The target is an SMI1/KNR4 family protein from Lachnospiraceae, with the sequence: MIDKFISCMKEQGWTVERNEKQRFCLPEPMKSRYTGYPESWVEFVSIVKSMIRGDERAWFLCSEDYDMQGDKAWQWNEWELLSLKAAENDAVWKDEIRKFWDGHLPVFLSLEGGYAYYAISIKEGSIVYGSEPEFEECQTVADSFENFMEKIISKKIRL

Its binding site is assembled from helices, strands and loops, and mixes aromatic and aliphatic side chains with many acidic ones. The starting design is a 64-residue helical minibinder with the sequence: MPTRRERREQLRAEFRRLALVIILYRQFKRANAGTPAGFITFEEYFDLLTAAGFSNDDLRRLVR

Predicted starting complex, target first:
């Protein structure tokens, strides 16, 4: 599955880099926050070091993107941070935002057409899509990470 | 009293600037992969642009 997906993405002009051999493990605080993320996604991020669209306006989050200590312009949970800024003085709203993101692990960033993401719903294993300004008003687009890749291969989802 | 949506819209300019900075970061990483002196971080690079007075329009021209 993963090799077929990589080949498909390369044919579509994406730049793909493969990892040297090692199983991916989420660093803290993400490791404590997310329990039960799907094996298909772990396999993907263990094999794929980077997968970036040719215009460099969208990419999958890979191991380095979950490292909070890098020299980076953005964080793996940037959509959560932006939402918390909007809710700065509203404790009830902040709690709702945090509870949403406790249940959703971002796996894809898009900057084209607005600030957007795809994320894993940890409880359901499905993939959701959300975009500015109401990041937490998302829609389910695939039943699993594997189904998400299948839909991209079959062009039912266009990244 | 502004709605939650209205509060998010008040931050729209900041969202757009962050998007430009992220695109610039990607281009910086690509440019430094094989050529420029690895002596400067993205943070230092962006601080120099800020000190030089680069506007959002300047950043748009830089990333296009």
């Amino acid at each position: 599955m993963i090799d077929k997906f990589i080949s498909c993405m390369k044919e579509q002009g994406w730049t793909v880099e493969r990892n040297e051999k090692q199983r991916f493990c989420l660093p803290e605080p993400m490791k404590s926050r997310y329990t039960g993320y799907p094996e298909s996604w772990v396999e993907f991020v263990s094999i794929v070091k980077s997968m970036i669209r040719g215009d460099e306006r969208a990419w999958f989050l890979c191991s380095e993107d979950y490292d909070m200590q890098g020299d980076k312009a953005w964080q793996w949970n940037e959509w959560e941070l932006l939402s918390l800024k909007a809710a700065e003085n509203d404790a009830v709203w902040k709690d709702e935002i945090r509870k949403f993101w406790d249940g959703h692990l971002p796996v894809f960033l898009s900057l084209e057409g607005g600030y957007a993401y795809y994320a894993i719903s940890i409880k359901e294993g499905s993939i959701v899509y959300g975009s500015e300004p109401e990041f937490e008003e998302c829609q389910t687009v695939a039943d699993s990470f594997e189904n998400f890749m299948e839909k991209i291969i079959s062009k039912k989802i266009r990244l | 009293m502004p709605t939650r949506r209205e509060r998010r819209e008040q931050l729209r300019a900041e969202f757009r600037r962050l998007a430009l900075v992220i695109i610039l970061y990607r281009q910086f990483k690509r440019a430094n992969a094989g050529t420029p002196a690895g002596f400067i971080t993205f943070e230092e690079y962006f601080d120099l642009l800020t000190a030089a007075g680069f506007s959002n329009d300047d950043l748009r021209r830089l990333v296009r």

All structures and binding effects described here are computational predictions, and none has been measured.

The binder initially lays its long first helix across the site. At one end, binder R4, R7 and R8 gather around target W93. In the middle, binder F15 and L18 meet target L82, while A19, I22 and I23 meet target L111. At the far end, binder R26 and R30 reach target E56, and binder residues 41 to 43, leading into the second helix, lie beside target D71. Each candidate is made from, and compared with, the best design so far, called the parent.

The first candidate carries L11→I/Q27→L/L62→M, and the predicted consequence for complex formation is a loss. In the parent, binder L11 rests against target K85 and A86, whereas Q27 and L62 have no stable contact with the target. The candidate cannot be placed reliably on the site. The β-branched isoleucine may suit the helix less well than leucine, but the three substitutions cannot be separated.

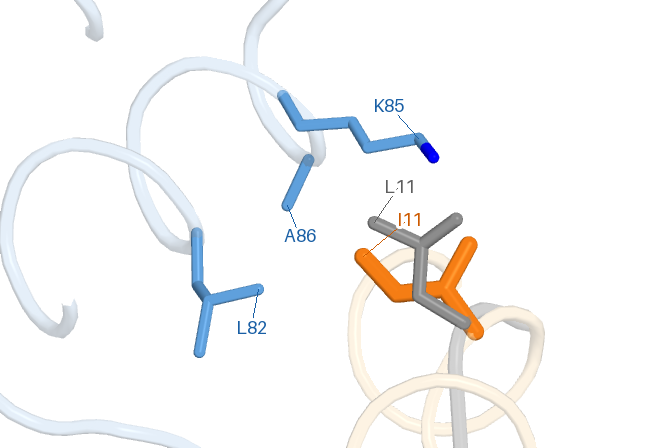
Binder L11→I near target L82, K85 and A86, with the old side chain in gray, the new one in orange and target residues in blue. In every panel, a dashed line is a polar contact in that particular model; only those that persist from model to model count as bonds in the text.

Introducing R7→T/F15→W/A19→R is predicted to strengthen binding greatly. All three positions lie on the first helix. Binder T7 keeps the contact with target W93 and adds A86. Where F15 touched only target L82, the larger indole of W15 also reaches Y115, E132, P133 and F135. Binder R19 retains the alanine's contact with target L111, extends along G114 and Y115, and forms a salt bridge with E132. Fuller packing and a new charge pair plausibly outweigh the lost contact between binder R26 and target E56, although this comparison credits no single substitution. The candidate becomes the parent.

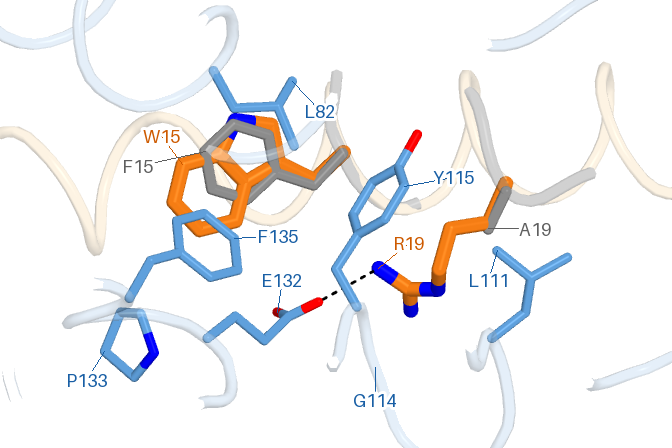
Binder F15→W/A19→R among target L82, L111, Y115, E132, P133 and F135.

With R4→M/R19→F/I22→W, modelled target engagement falls far below that of the parent. Replacing the two arginines removes their salt bridges to target E96 and E132, and the binder adopts a different pose. Its residue 4 moves from target W93 to I52, F19 lies against target W74, L82 and Y115, and residue 22 leaves the surface around target W59 and L111 for L82, S83, P133 and F135. Lost charge pairs, added bulk or both may disfavor the original arrangement.

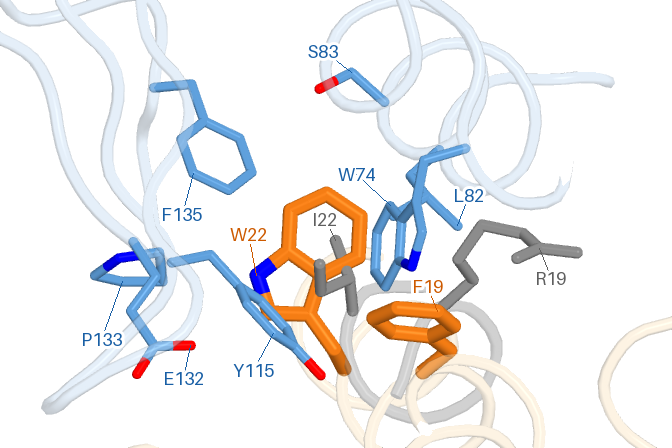
Binder I22→W/R19→F near target W74, L82, Y115 and P133, with the old binder laid onto the new pose.

Swapping in A33→P is expected to give a weaker binder. Neither residue at this loop position holds a contact with the target, so direct contacts do not explain the result. The pose shifts, perhaps because proline restricts the backbone between the first two helices.

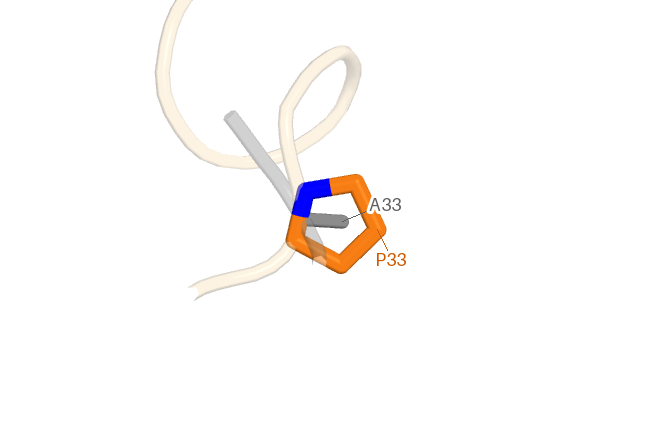
Binder A33→P, with the old binder laid onto the new pose and no target residue close enough to draw.

For R19→A alone, the computed result is a loss in complex formation. Alanine still touches target L111 and Y115 and makes a backbone hydrogen bond to Y115, but gives up the G114 contact and the E132 salt bridge. Binder T41 and F42 also lose their packing against target D71 and A73. This reversion isolates a contribution from R19, probably through its reach and charge.

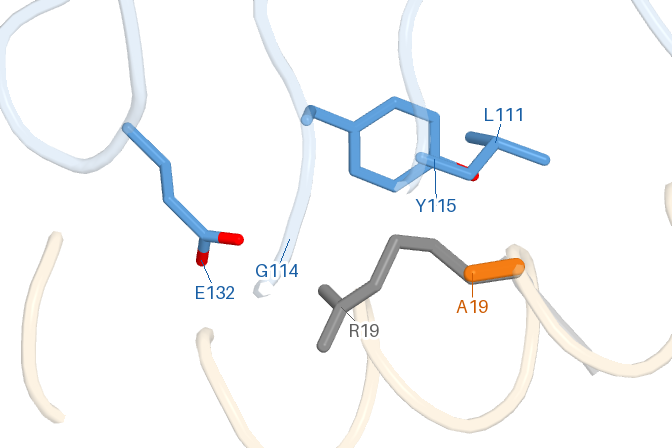
Binder R19→A beside target L111, G114, Y115 and E132.

The substitution F42→I, in the binder's second helix, weakens predicted binding. F42 rests on target A73 and hydrogen-bonds through its backbone to D71. Isoleucine keeps neither interaction, and neighboring T41 also leaves target D71, although binder L62 gains a contact with A73. The phenyl ring may therefore help to position the local backbone.

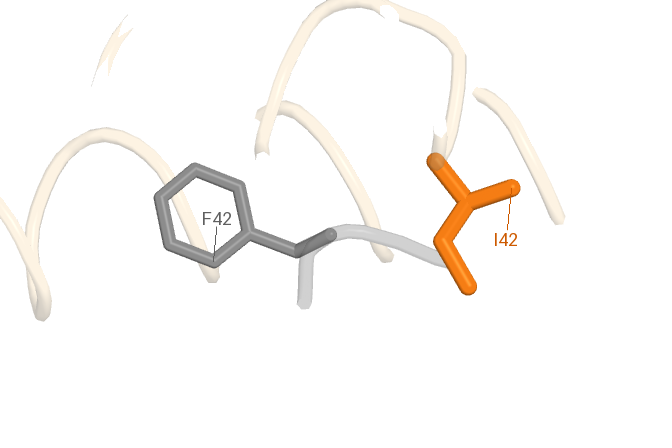
Binder F42→I, with the old binder superposed on the new pose and no target residue within drawing range.

The effect of L18→M/F42→R/E43→H on computed engagement is a large reduction relative to the parent. Before the change, binder L18 touches target Y115, and the backbones of F42 and E43 bond to target D71. Afterwards, no dependable pose emerges. Removing the acidic E43 from beside D71 might ease repulsion, but any such benefit is outweighed in this combination.

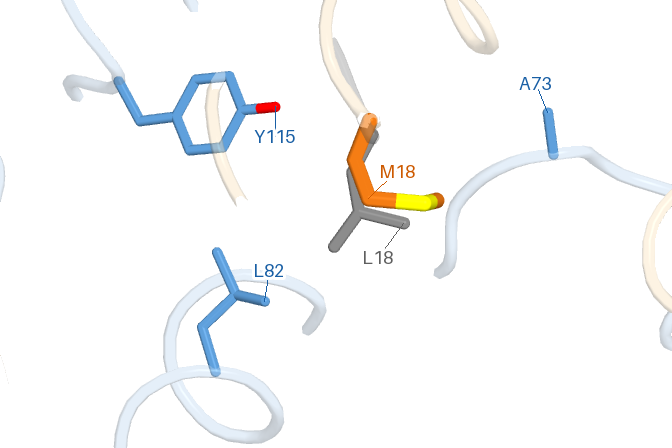
Binder L18→M near target A73, L82 and Y115.

Swapping in F42→K is predicted to leave a much weaker binder. Like isoleucine, lysine loses the interactions with target D71 and A73, and binder T41 again disengages. New contacts elsewhere, binder R26 against target E56 and a salt bridge from binder R61 to target E78, do not compensate. Since both an aliphatic and a charged replacement fare worse, the shape of phenylalanine appears to matter here.

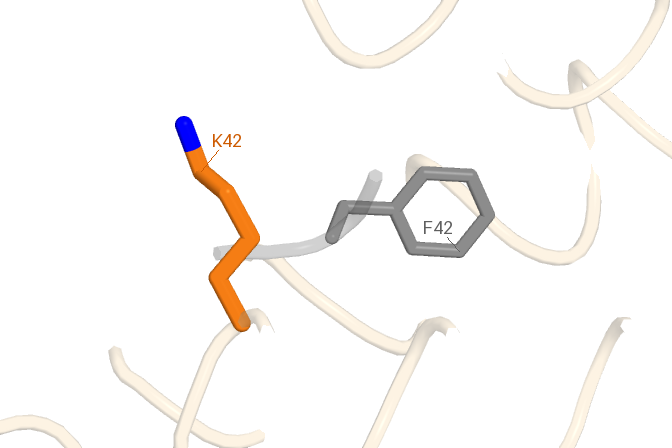
Binder F42→K, with the old binder laid onto the new pose and no target residue near enough to show.

For L18→K, the predicted consequence is a large gain in complex formation. This first-helix position trades leucine's contact with target Y115 for a salt bridge with target E78, and binder R12 gains packing against target E132. Lysine is well accommodated in a helix, and its flexible chain can carry a positive charge to the nearby carboxylate. The trade may cost little because binder W15 and R19 still cover target Y115. This candidate becomes the parent, carrying K18 alongside T7, W15 and R19.

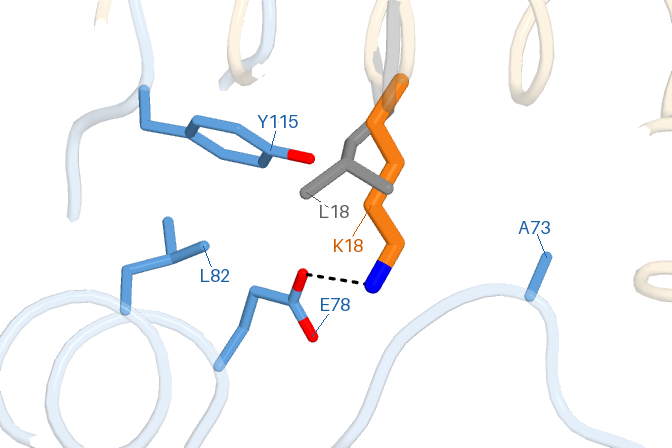
Binder L18→K among target A73, E78, L82 and Y115.

Together, R4→S/I23→V/R30→E greatly weaken modelled binding. In the parent, binder R4 pairs with target D90 and E96, I23 lies against target R57 and L111, and R30 pairs with target E56. The candidate's placement is too uncertain to assign contacts. Serine cannot form the first charge pairs, and glutamate would bring a like charge toward E56, so both ends of the helix may lose their hold.

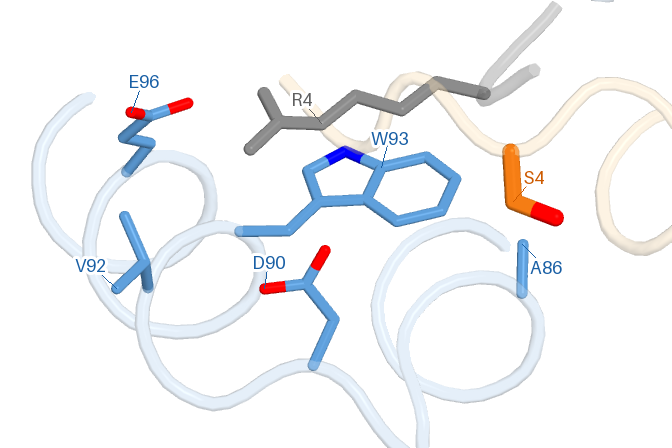
Binder R4→S near target D90, W93 and E96, with the candidate laid onto the parent's pose.

With R12→G/R19→L/R26→G, predicted engagement is sharply reduced. The parent's R12 and R19 both form salt bridges with target E132, while R26 leans on target W59. Again no reliable pose is obtained. Three positive charges disappear opposite an acidic surface, and the two glycines may also destabilize the helix.

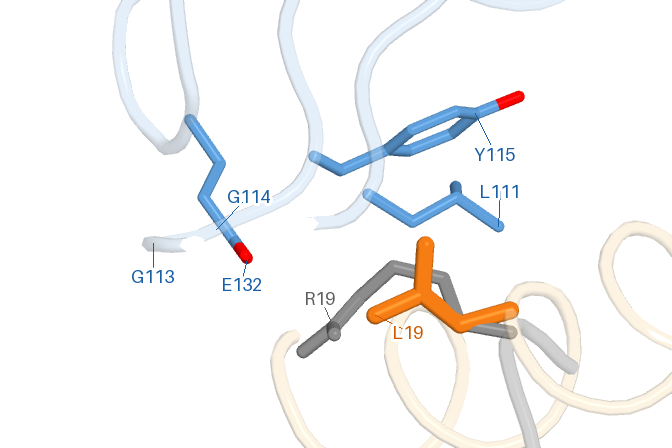
Binder R19→L beside target L111, G113, G114, Y115 and E132.

Introducing R8→T/W15→V/R26→V is expected to produce a far weaker binder. Binder R8 hydrogen-bonds to target S83 and the P133 backbone and pairs with E134 and E136, whereas threonine merely touches P133 and E134. V15 keeps target Y115 and E132 but loses L82, P133 and F135, and V26 contacts target E56 and W59. The pose shifts, and the bridge from binder R19 to target E132 breaks. The short, branched replacements probably cannot span the same distances.

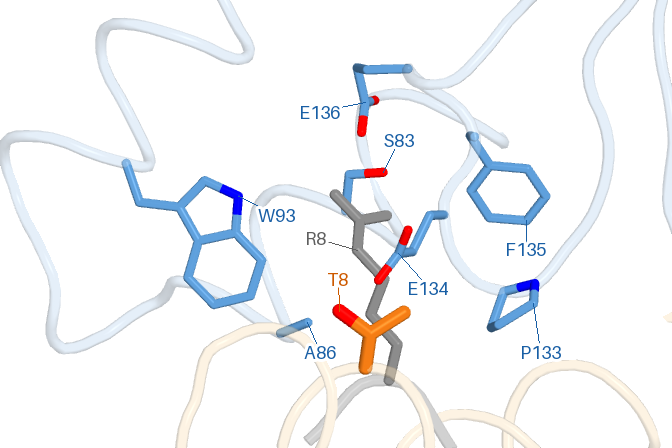
Binder R8→T among target S83, W93, P133, E134 and E136.

When R19→A is made in the parent containing K18, the computed consequence is a loss in complex formation. Alanine retains contact with target L111 and Y115, but not the hydrogen bond to the L111 backbone, the G114 contact or the E132 salt bridge. Binder I22 gains contacts with target W59 and Y115, and Y25 moves its hydrogen bond to the backbone of target D71. Arginine is thus preferred to alanine in both backgrounds.

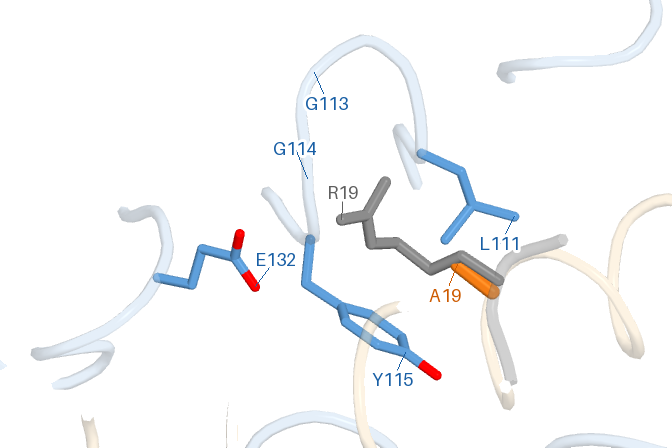
Binder R19→A near target L111, G113, G114, Y115 and E132.

The combination R4→K/L11→I/E43→F is predicted to weaken binding severely. Binder K4 keeps target W93 and E96 but loses the bridge to D90, and I11 touches target K85 as well as A86. F43 lies against target D71, K72 and A73, where glutamate only grazed D71. However, target D71 loses its hydrogen bonds with binder Y25 and the F42 backbone, and its contact with T41. The added packing seems a poor exchange for these polar interactions.

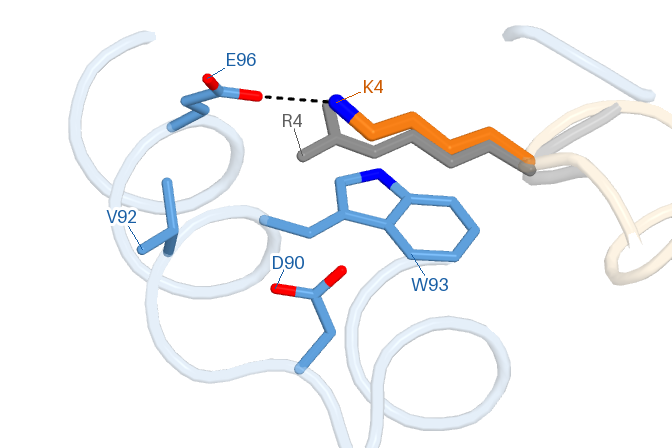
Binder R4→K beside target D90, V92, W93 and E96.

The effect of T7→I/I40→L/F54→P is reduced engagement in the modelled complex. Binder residue 7 still meets target A86 and W93, residue 40 still only brushes target D71, and residue 54 has no lasting target contact in either form. The contacts offer no explanation, although the two loop substitutions could alter the binder's own conformation.

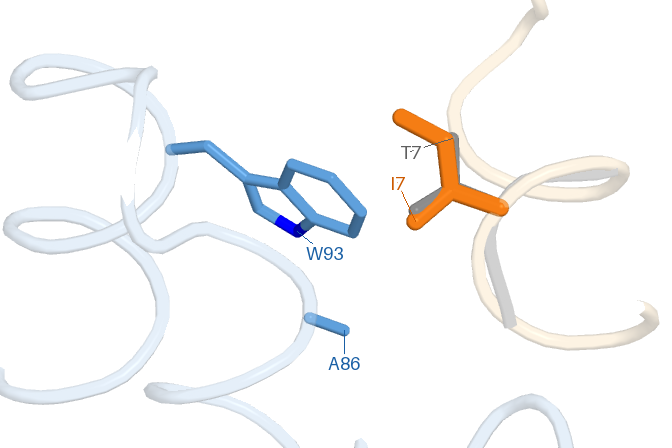
Binder T7→I beside target A86 and W93.

Swapping in R8→K/E9→L/R26→F yields a much weaker predicted binder. K8 preserves the bridge to target E136 but loses the one to E134 and both hydrogen bonds, consistent with an amine being unable to reproduce the guanidinium's network. Binder L9 settles against target P133, and F26 against target I52, E56, W59 and W74. Elsewhere, binder E14 gains a bridge to target K85, while R12 loses packing and Y25 loses its bond to target D71. Broader hydrophobic contact again fails to rescue a candidate.

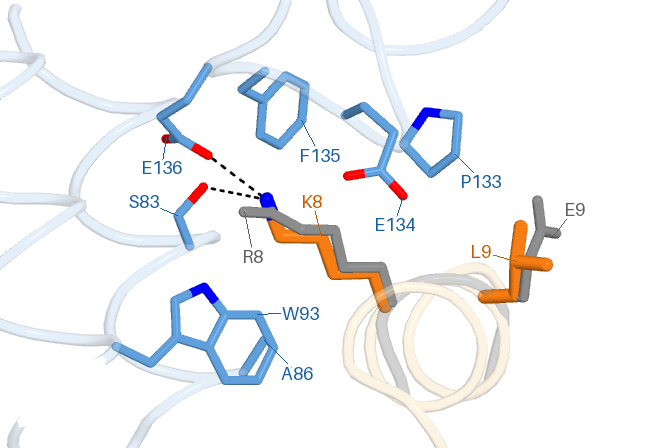
Binder R8→K/E9→L among target S83, W93, P133, E134 and E136.

For T7→I/K18→L/I40→L, the computed consequence for complex formation is a large loss. Binder I7 keeps the threonine's partners, and L40 loses a marginal contact with target D71. L18 returns to target Y115 and gives up the salt bridge with E78. That reversion is a likely contributor, given the effect of L18→K alone, though the accompanying substitutions may add to the cost.

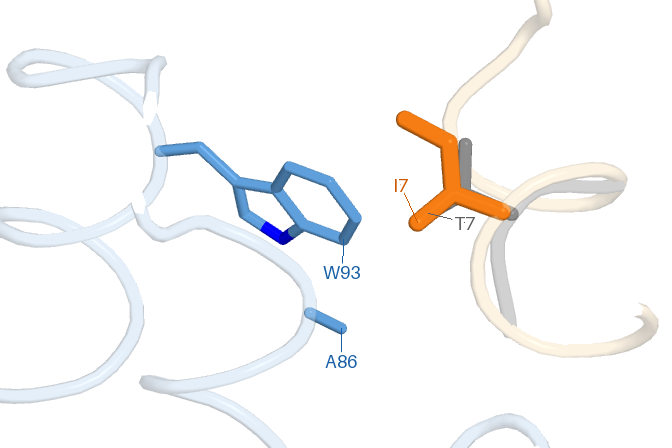
Binder T7→I with target A86 and W93.

Making R4→F/R5→N/K18→I in the binder greatly weakens predicted binding. The salt bridges from R4 to target D90 and E96, from R5 to target E134 and from K18 to target E78 all disappear. The binder takes a different pose, with F4 against target I52, E56 and W59, N5 without a stable partner, and I18 on target Y115. These charge pairs may collectively set the orientation of the helix.

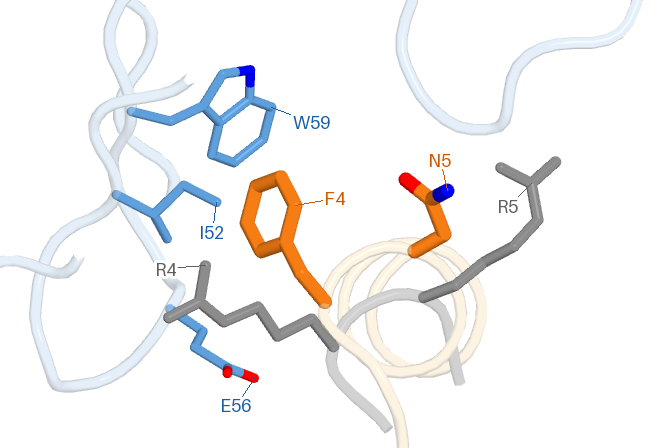
Binder R4→F/R5→N with target I52, E56 and W59, the old binder laid onto the new pose.

The best design overall carries R7→T/F15→W/L18→K/A19→R. It is predicted to bind far better than the starting design, and its interface is modelled with confidence. Its sequence is: MPTRRETREQLRAEWRRKRLVIILYRQFKRANAGTPAGFITFEEYFDLLTAAGFSNDDLRRLVR

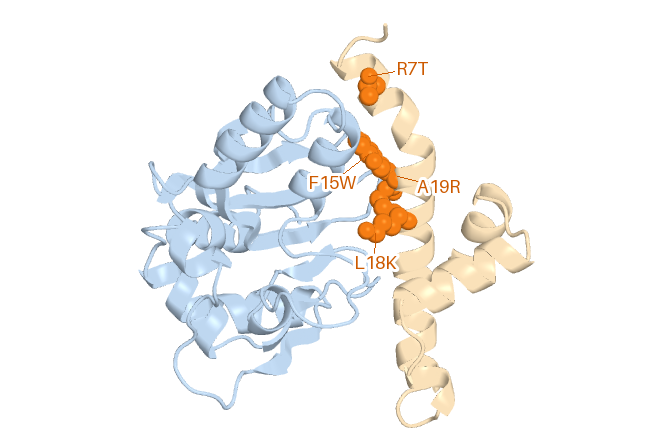
The whole final complex, with the target in pale blue, the binder in pale orange and the side chains that differ from the start as orange spheres.

For this target, the predictions favor a long helix that presents basic side chains to the site's acidic residues. The clearest evidence is for lysine at binder position 18, facing target E78, and arginine at 19, reaching past target L111 and Y115 to E132. Combined substitutions also support arginine at 4, for target D90, W93 and E96, and at 8, for target S83, P133, E134 and E136. Binder R5, R12 and R30 extend this charge pairing.

The favored packing places a broad aromatic side chain at binder position 15, between target L82, Y115 and the loop around P133, with threonine at 7, aliphatic residues at 11, 22 and 23, and R26 over target W59, although none of these preferences is isolated. Target D71 is engaged by binder Y25, T41 and the backbone of residue 42, where phenylalanine is preferred to isoleucine or lysine. The predictions disfavor shortening or neutralizing the basic side chains that form salt bridges, placing proline at loop position 33, and acquiring hydrophobic contact at the expense of salt bridges and hydrogen bonds.